Designing a minibinder against a Polaribacter RelE/ParE toxin

The target is a RelE/ParE family toxin from a Polaribacter type II toxin-antitoxin system, or possibly one domain of it. The site is a stretch of β-strands and neighbouring loops, and the 78-residue binder lays two helices across it. All structures and binding effects here are computed predictions; none has been measured.

Target sequence: MVTSISIVWSDKAKADLRYIHDRILDRTKSRNNAKNVKLDILHASKNIEFVEQYQVDEFLGKPFRRIIVRHFKLIYFVESKSSIIILEVFDSYRNPIEIRR

Starting binder: MSDSFEKEKRAFLEVYDEFEELMDKAEEKGNKKLYKILRRLFIIFAEIFLKFMEKGESDEDALKAMKKILKELMEALQ

Co-folded model of the target and the binder:
Amino acid sequence: MVTSISIVWSDKAKADLRYIHDRILDRTKSRNNAKNVKLDILHASKNIEFVEQYQVDEFLGKPFRRIIVRHFKLIYFVESKSSIIILEVFDSYRNPIEIRR
Amino acid sequence: MSDSFEKEKRAFLEVYDEFEELMDKAEEKGNKKLYKILRRLFIIFAEIFLKFMEKGESDEDALKAMKKILKELMEALQ
């Protein structure tokens, strides 16, 4: 078994995850649904086996990479061979960067 | 892509390379305090860049201040 990769979440990314959880809870009135979405996002980040496993984000470019979980996107960068930092989490349907252009 | 986006990406990559080098040096010397400080500074820097790329909100004063702090830390490590 290879050494696990350290996952560091920025304060913004933590707040993003909380916002997503709270919004799903408000919309669906289901604590289980909100919890499961949050857990899916957390689980996806912990399943990474190599720091460069996921694609470079096409819009942001290097060094930003993205993990897609359901319709959410996690933006991270590689801190070291054994560490990544997650900078933000957002709903890919509700954050259309292309609309500004 | 607009010239301002490409210019900002290039500037970001230059600073990112310096952070990576400094963090490698701090780790090599076993200076865990400095490593943690550099990581927090880089996260702030990256968030400024993301805000510009996603919302067009540039903060030139904050970026300039960050570059100055980075240069001072580079000198202190020598």
């Amino acid at each position: 078994m290879v050494t696990s990769i350290s996952i560091v979440w920025s304060d913004k990314a933590k707040a993003d995850l909380r916002y997503i959880h709270d919004r799903i809870l408000d919309r669906t009135k289901s604590r289980n649904n909100a919890k499961n979405v949050k857990l899916d996002i957390l689980h996806a980040s912990k399943n990474i086996e190599f720091v460069e496993q996921y694609q470079v984000d096409e819009f942001l470019g290097k060094p930003f990479r993205r993990i897609i979980v359901r319709h959410f996107k996690l933006i991270y960068f590689v801190e070291s061979k054994s560490s990544i930092i997650i900078l933000e989490v957002f709903d890919s349907y509700r954050n259309p960067i292309e609309i500004r252009r | 892509m607009s010239d301002s986006f490409e210019k900002e990406k290039r500037a970001f990559l230059e600073v990112y390379d310096e952070f990576e080098e400094l963090m490698d040096k701090a780790e090599e010397k076993g200076n865990k305090k400095l490593y943690k400080i550099l990581r927090r500074l880089f996260i702030i820097f990256a968030e400024i860049f993301l805000k510009f790329m996603e919302k067009g909100e540039s903060d030139e004063d904050a970026l300039k201040a960050m570059k100055k702090i980075l240069k001072e830390l580079m000198e202190a490590l020598q």

At the start, the binder covers the target's hydrophobic F59, L60, F64, F77, I85 and L87, with target E79 on one flank and E88 and the C-terminal tail on the other. Every edit is to the binder, and each trial is compared with the parent sequence, the best design so far.

Trial 1. A46F enlarges a helix 2 alanine that rests against target F64 and L87. When it is introduced, the predicted complex is much tighter, and this becomes the parent sequence. The binder shifts, and the ring reaches target L60, I75 and E88 as well, while binder Y16 and F42 settle onto target F64. The alanine probably left a hydrophobic hollow unfilled.

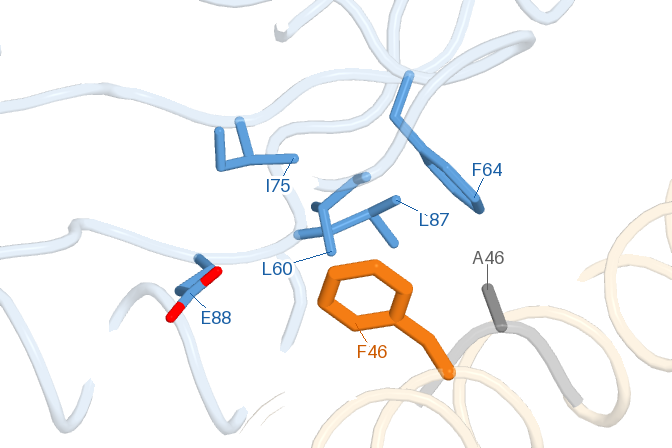
A46F, with the old side chain in gray, the new one in orange, and target L60, F64, I75, L87 and E88 in blue. Dashes in these pictures mark polar contacts in a single prediction; the text counts only contacts that most of the models share.

Trial 2. K9E reverses the charge of a helix 1 lysine that hydrogen-bonds to the backbone of target F59, and F52V shrinks a helix 2 residue with no steady target contact. The way I see it, the pair is a large loss for predicted binding. No reliable pose emerges, so contacts cannot explain it. Glutamate cannot donate the lysine's hydrogen bond, and F52 may support the binder's own fold.

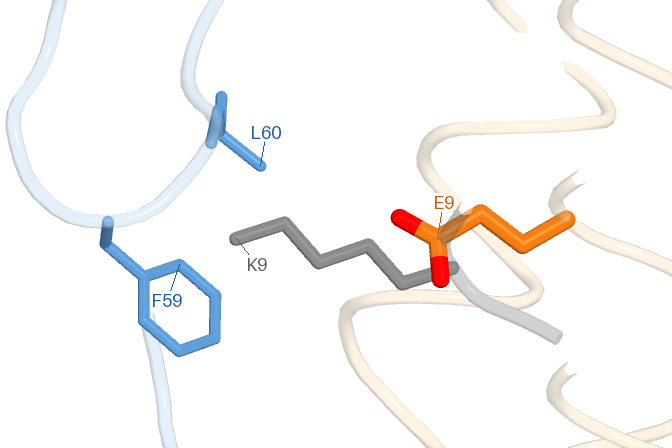
K9E beside target F59 and L60.

Trial 3. F46L puts leucine in place of the ring lying among target L60, F64, I75, L87 and E88. The outcome is a large loss of predicted binding. In a shifted pose, leucine keeps target F64 and L87 and finds F77, but misses L60, I75 and E88. Hydrophobicity alone seems insufficient without the ring's reach.

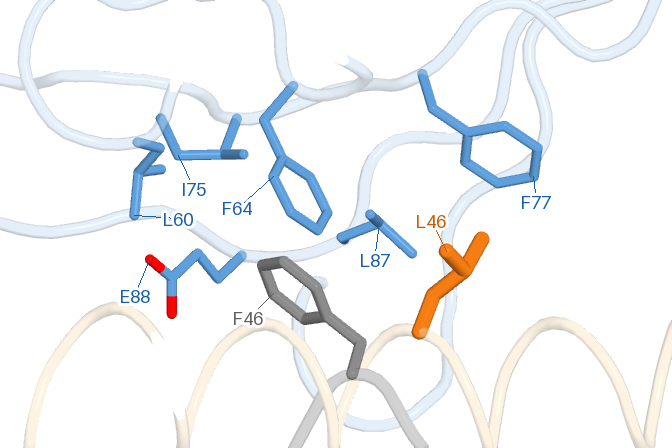
F46L among target L60, F64, I75, F77, L87 and E88.

Trial 4. Y16K replaces a helix 1 ring lying on target P63 and F64, and E54V removes a helix 2 glutamate that sits near target E88 and forms a salt bridge with R101. With both introduced, the modelled complex is much weaker. The lysine retains only target P63, and the valine merely grazes the tail. Either the lost aromatic packing or the lost charge pair could be responsible.

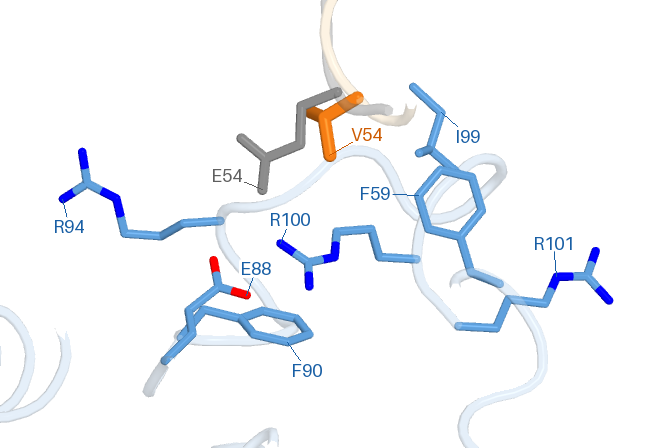
E54V near target E88, R94, I99, R100 and R101.

Trial 5. F46Y adds a hydroxyl to the ring between target L60, F64, I75 and L87, while G56H replaces a loop glycine that makes no lasting target contact. I read this as a large loss for predicted binding. The tyrosine hydrogen-bonds to target E88 but loses I75, and the histidine finds no partner. The hollow may dislike a polar group, or the loop may need glycine's flexibility.

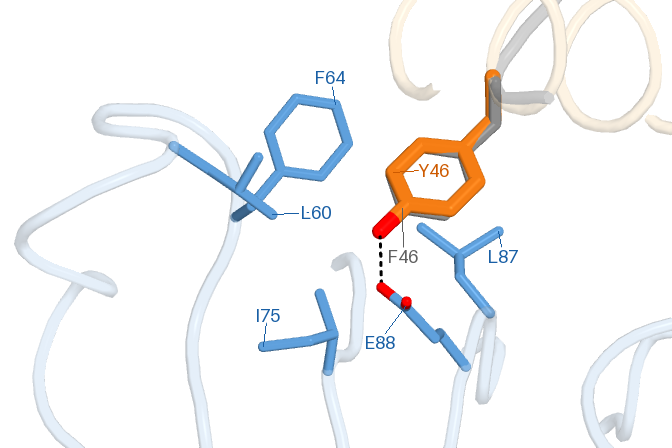
F46Y with target L60, F64, I75, L87 and E88.

Trial 6. L13Y and E27R both lie in helix 1, where L13 only brushes target L60, K62 and F64, and E27 has no steady contact. The outcome is a gain in predicted binding, and both edits enter the parent sequence. Y13 hydrogen-bonds to the backbone of target L60, although binder K9 loses its backbone bond nearby. R27 bonds to the backbone of target E79 and lies against S80. The new bonds plausibly secure the helix at separate points, but their contributions cannot be separated.

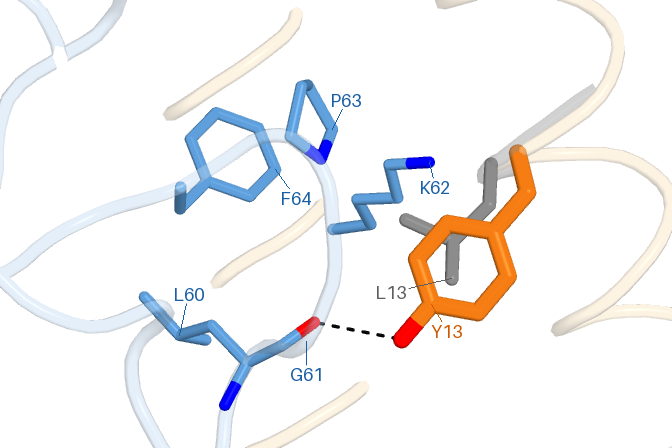
L13Y beside target L60, G61, K62, P63 and F64.

Trial 7. F42E puts a charge in place of a helix 2 ring on target F64, F77 and L87. E54G strips a side chain that now forms salt bridges with target R94 and R101. When these are introduced, the predicted complex is weaker. The pose moves, E42 has no steady contact, and G54 only skims the tail. A carboxylate is probably a poor match for that hydrophobic patch, and the lost salt bridges may matter too.

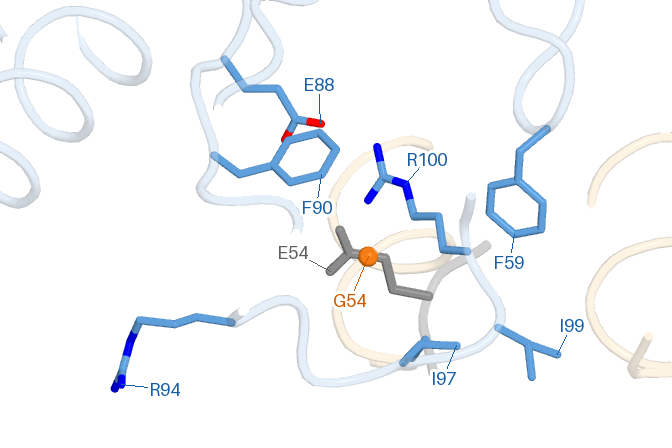
E54G near target E88, R94, I97, I99 and R100.

Trial 8. F49M replaces a helix 2 ring that covers target L60 and F64, and K55D reverses a charge just within reach of target R100. To my eye, this is a large loss for predicted binding. Methionine holds target F64 but lets go of L60, while the aspartate stays marginal. Thinner hydrophobic cover is the likelier cause, though K55D is not cleared.

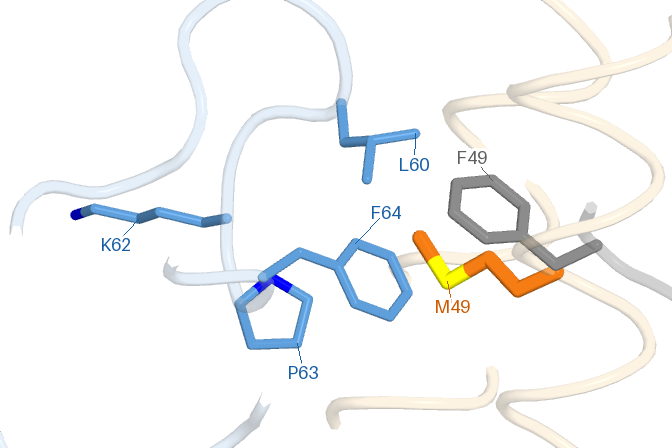
F49M with target L60, K62, P63 and F64.

Trial 9. I48V trims a helix 2 residue that has no regular contact with the target. The outcome is no real change in predicted binding, and the parent sequence keeps its isoleucine. Valine also stays clear of the target, which presumably explains why one carbon fewer matters so little.

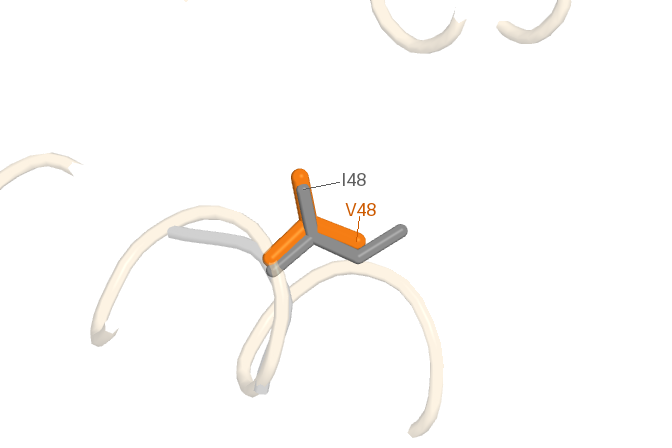
I48V, with no target residue close enough to be drawn.

Trial 10. F46I swaps the ring in the hollow by target L60, F64 and I75 for a β-branched side chain, and E47V replaces its neighbour, which leans on target K12. With these in place, the modelled complex is much weaker. The binder moves, and V47 loses touch with the target. Isoleucine contacts target F64, F77 and L87, just as leucine did, so short reach at 46 could be explanation enough.

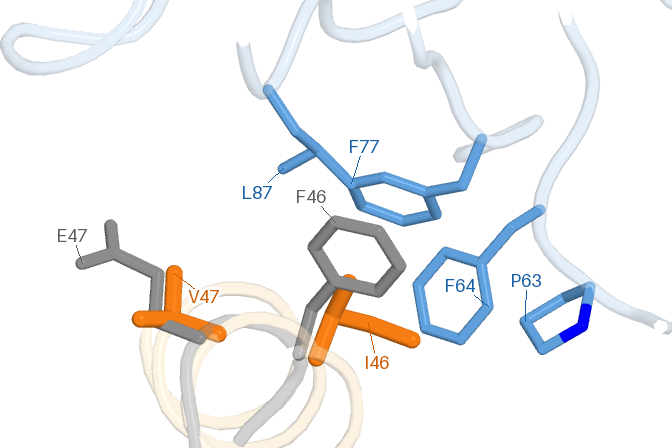
F46I and E47V with target P63, F64, F77 and L87, the old binder laid onto the new pose.

Trial 11. R27M removes the arginine that touches target S80 and bonds to the E79 backbone, and F42Q replaces the ring on target F64, F77 and L87. As I see it, the pair is a loss for predicted binding. In the shifted pose, methionine makes no steady contact and glutamine scarcely reaches target F77. A hydrogen bond and hydrophobic packing go together, and either may account for it.

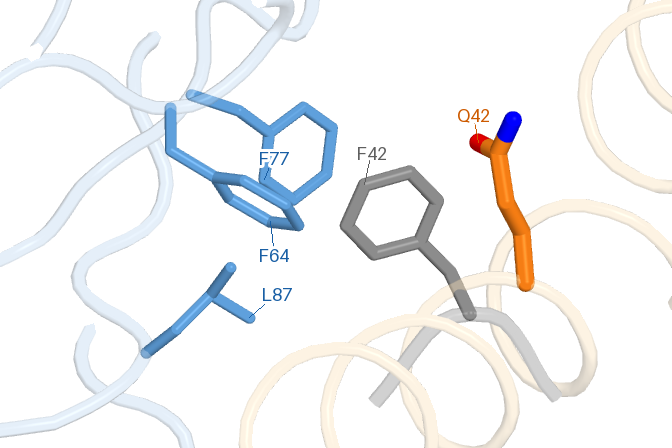
F42Q beside target F64, F77 and L87.

Trial 12. F42M, on its own, exchanges that same ring on target F64, F77 and L87 for a flexible hydrophobic chain. The outcome is a loss of predicted binding. The pose shifts and methionine keeps only target F77. Along with the glutamate and glutamine variants, this suggests that a broad ring is needed to span the patch.

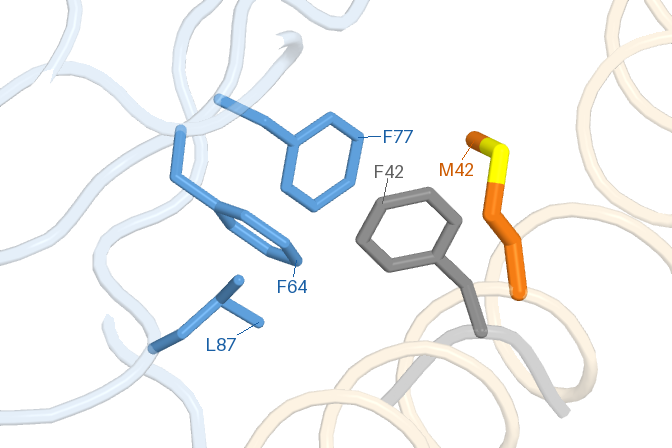
F42M beside target F64, F77 and L87.

Trial 13. F42M now comes with E54F, which replaces the glutamate paired with target R94 and R101. When both are introduced, the predicted complex is much weaker. M42 again touches only target F77, while F54 packs against target F59, L60, F90 and P96. The drop exceeds that of F42M alone, so the new packing apparently fails to repay the lost salt bridges and the lost backbone bond to target R100.

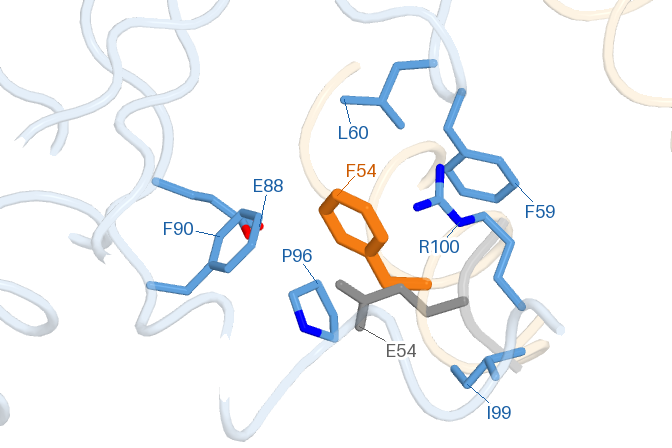
E54F among target F59, L60, E88, F90, P96, I99 and R100.

Trial 14. E54W replaces the same salt-bridging glutamate, and G56Y replaces the loop glycine, which lightly brushes target R100. I take this as a large loss for predicted binding. The variant has no trustworthy pose to inspect. Bulky rings might crowd the target's tail or distort the binder's loop, but that is conjecture.

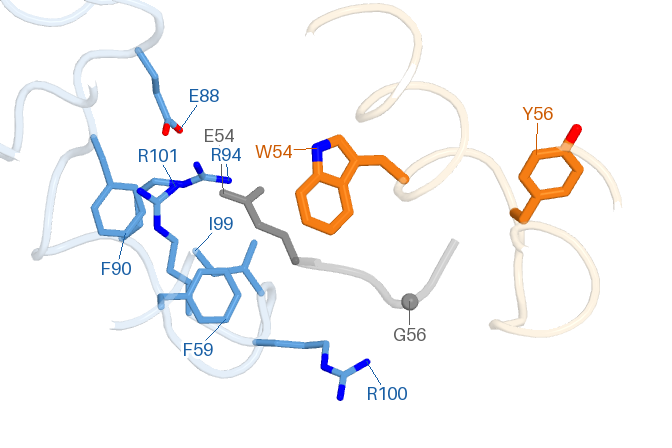
E54W and G56Y laid onto the earlier design's pose, near target E88, R94, R100 and R101.

Trial 15. Y16K takes the ring off target P63 and F64, and L50V shortens a helix 2 leucine touching target K12, L60 and E88. The outcome is a large loss of predicted binding. The lysine bonds to the backbone of target K62 and keeps P63 but loses F64, and the valine reaches only L60. Both Y16K variants fare badly, which hints that the ring matters, though neither isolates it.

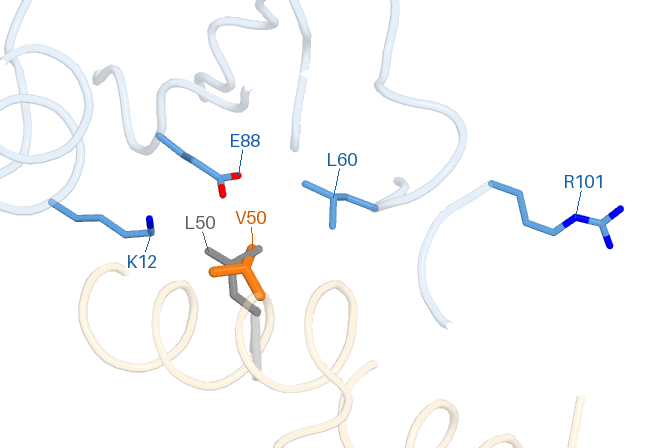
L50V with target K12, L60, E88 and R101.

Trial 16. F5V shrinks a helix 1 ring that rests on target R100, and F49K puts a charge where a ring covers target L60 and F64. With this pair, the modelled complex is much weaker. V5 loses contact, while K49 still touches target F64 and hydrogen-bonds to the backbone of L60 and K62. Those bonds evidently do not offset losing both rings; as with F49M, the packing on target L60 is gone.

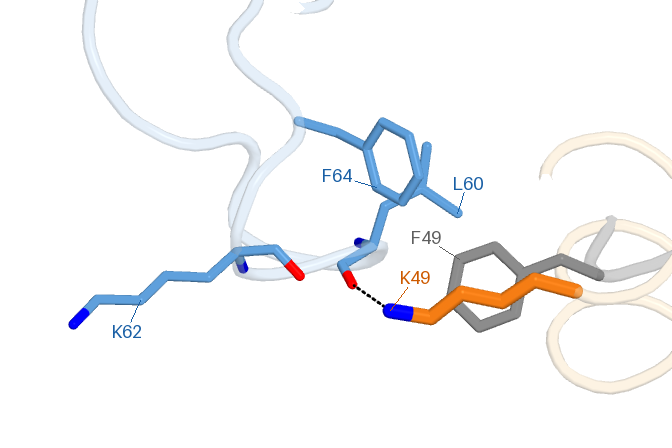
F49K beside target L60, K62 and F64.

Trial 17. E14Q neutralizes a helix 1 residue with no steady target contact, and Y16F removes the hydroxyl from the ring on target P63 and F64. The way I see it, this is a gain for predicted binding, and both edits join the parent sequence. F16 stays on target F64 and Q14 still has no partner, so the contacts do not explain the gain. A less polar ring may be easier to bury, or the change in charge may help.

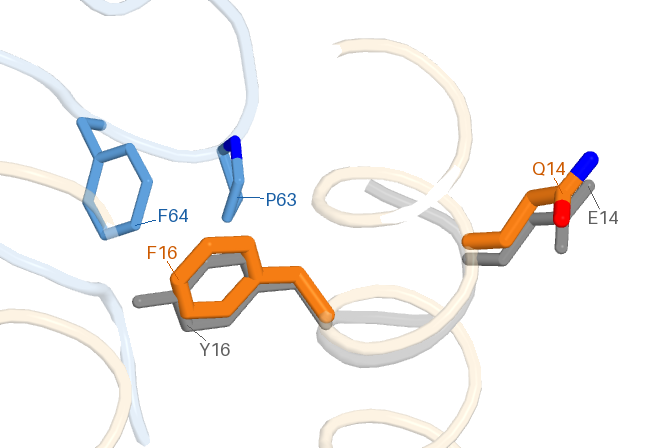
Y16F and E14Q, shown with target P63 and F64.

Trial 18. R39Y replaces a helix 2 arginine that lies on target V8 and I85 and forms a salt bridge with E79. The outcome is a large loss of predicted binding. Tyrosine keeps the packing but not the salt bridge. Binder R27 pairs with target E79 instead, and binder E20 and M23 leave target F77. The positive charge at 39 seems to help hold this flank in register.

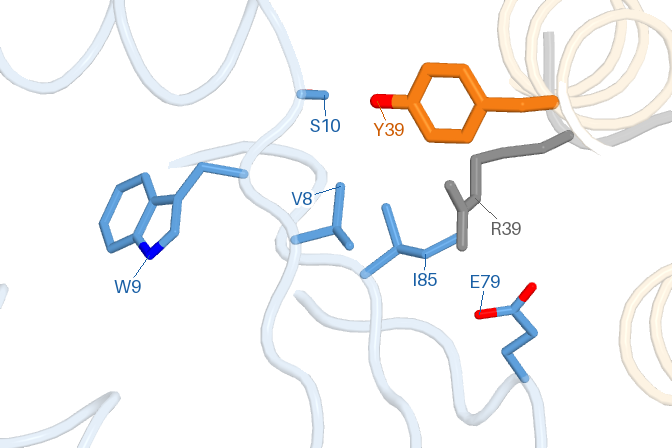
R39Y with target V8, W9, S10, E79 and I85.

Trial 19. M53I puts a β-branched residue in place of the helix 2 methionine spanning target F59 and L60. When it is introduced, the predicted complex is weaker. Isoleucine reaches only target F59, while binder F42 loses target F64 and binder F46 loses target I75. Methionine's length and flexibility probably let the rest of the helix seat properly.

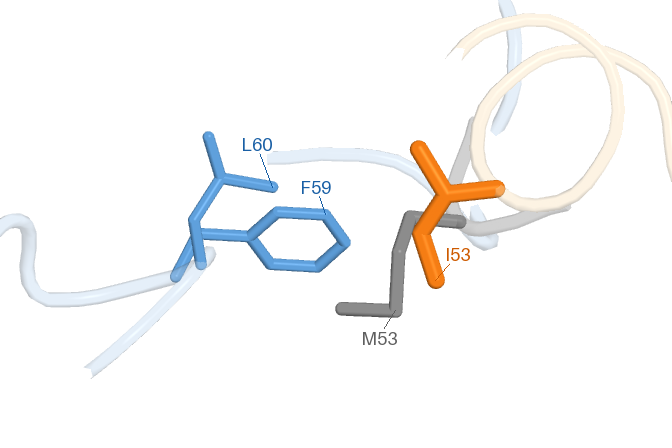
M53I beside target F59 and L60.

The best design is the one from trial 17, carrying L13Y, E14Q, Y16F, E27R and A46F. It has a confidently modelled interface and is predicted to bind much better than the starting binder.

Final binder: MSDSFEKEKRAFYQVFDEFEELMDKAREKGNKKLYKILRRLFIIFFEIFLKFMEKGESDEDALKAMKKILKELMEALQ

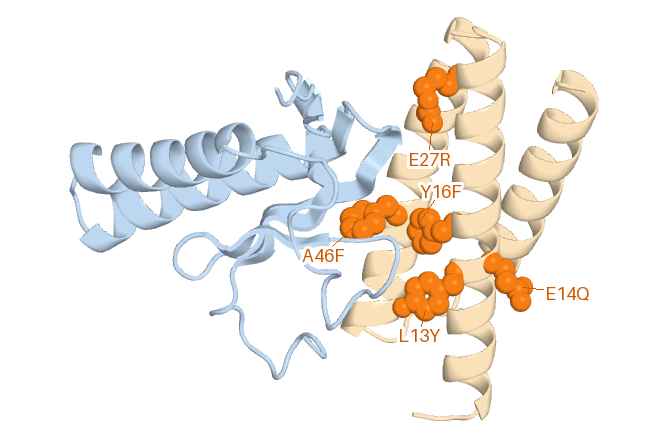
The final complex, with the target in pale blue, the binder in pale orange, and the side chains that differ from the start as orange spheres.

The predictions favor a binder that covers the target's L60, F64, F77 and L87 with aromatic rings. The clearest preference is for phenylalanine at binder 46, which also reaches target I75, followed by phenylalanine at 42 and the long, flexible methionine at 53. Phenylalanines at 16 and 49 and leucine at 50 complete this surface, though they were only edited alongside other positions.

Around that core, the predictions favor well-placed polar partners. Binder R39 should keep its salt bridge to target E79, and binder E54 appears suited to the basic R94 and R101 of the target despite the nearby E88. Binder Y13 and R27, which helped as a pair, donate hydrogen bonds to the target's backbone. The things to avoid are smaller, β-branched or polar replacements in the hydrophobic core, trading salt bridges for rings, and, more tentatively, bulky residues in place of the binder's loop glycine at 56.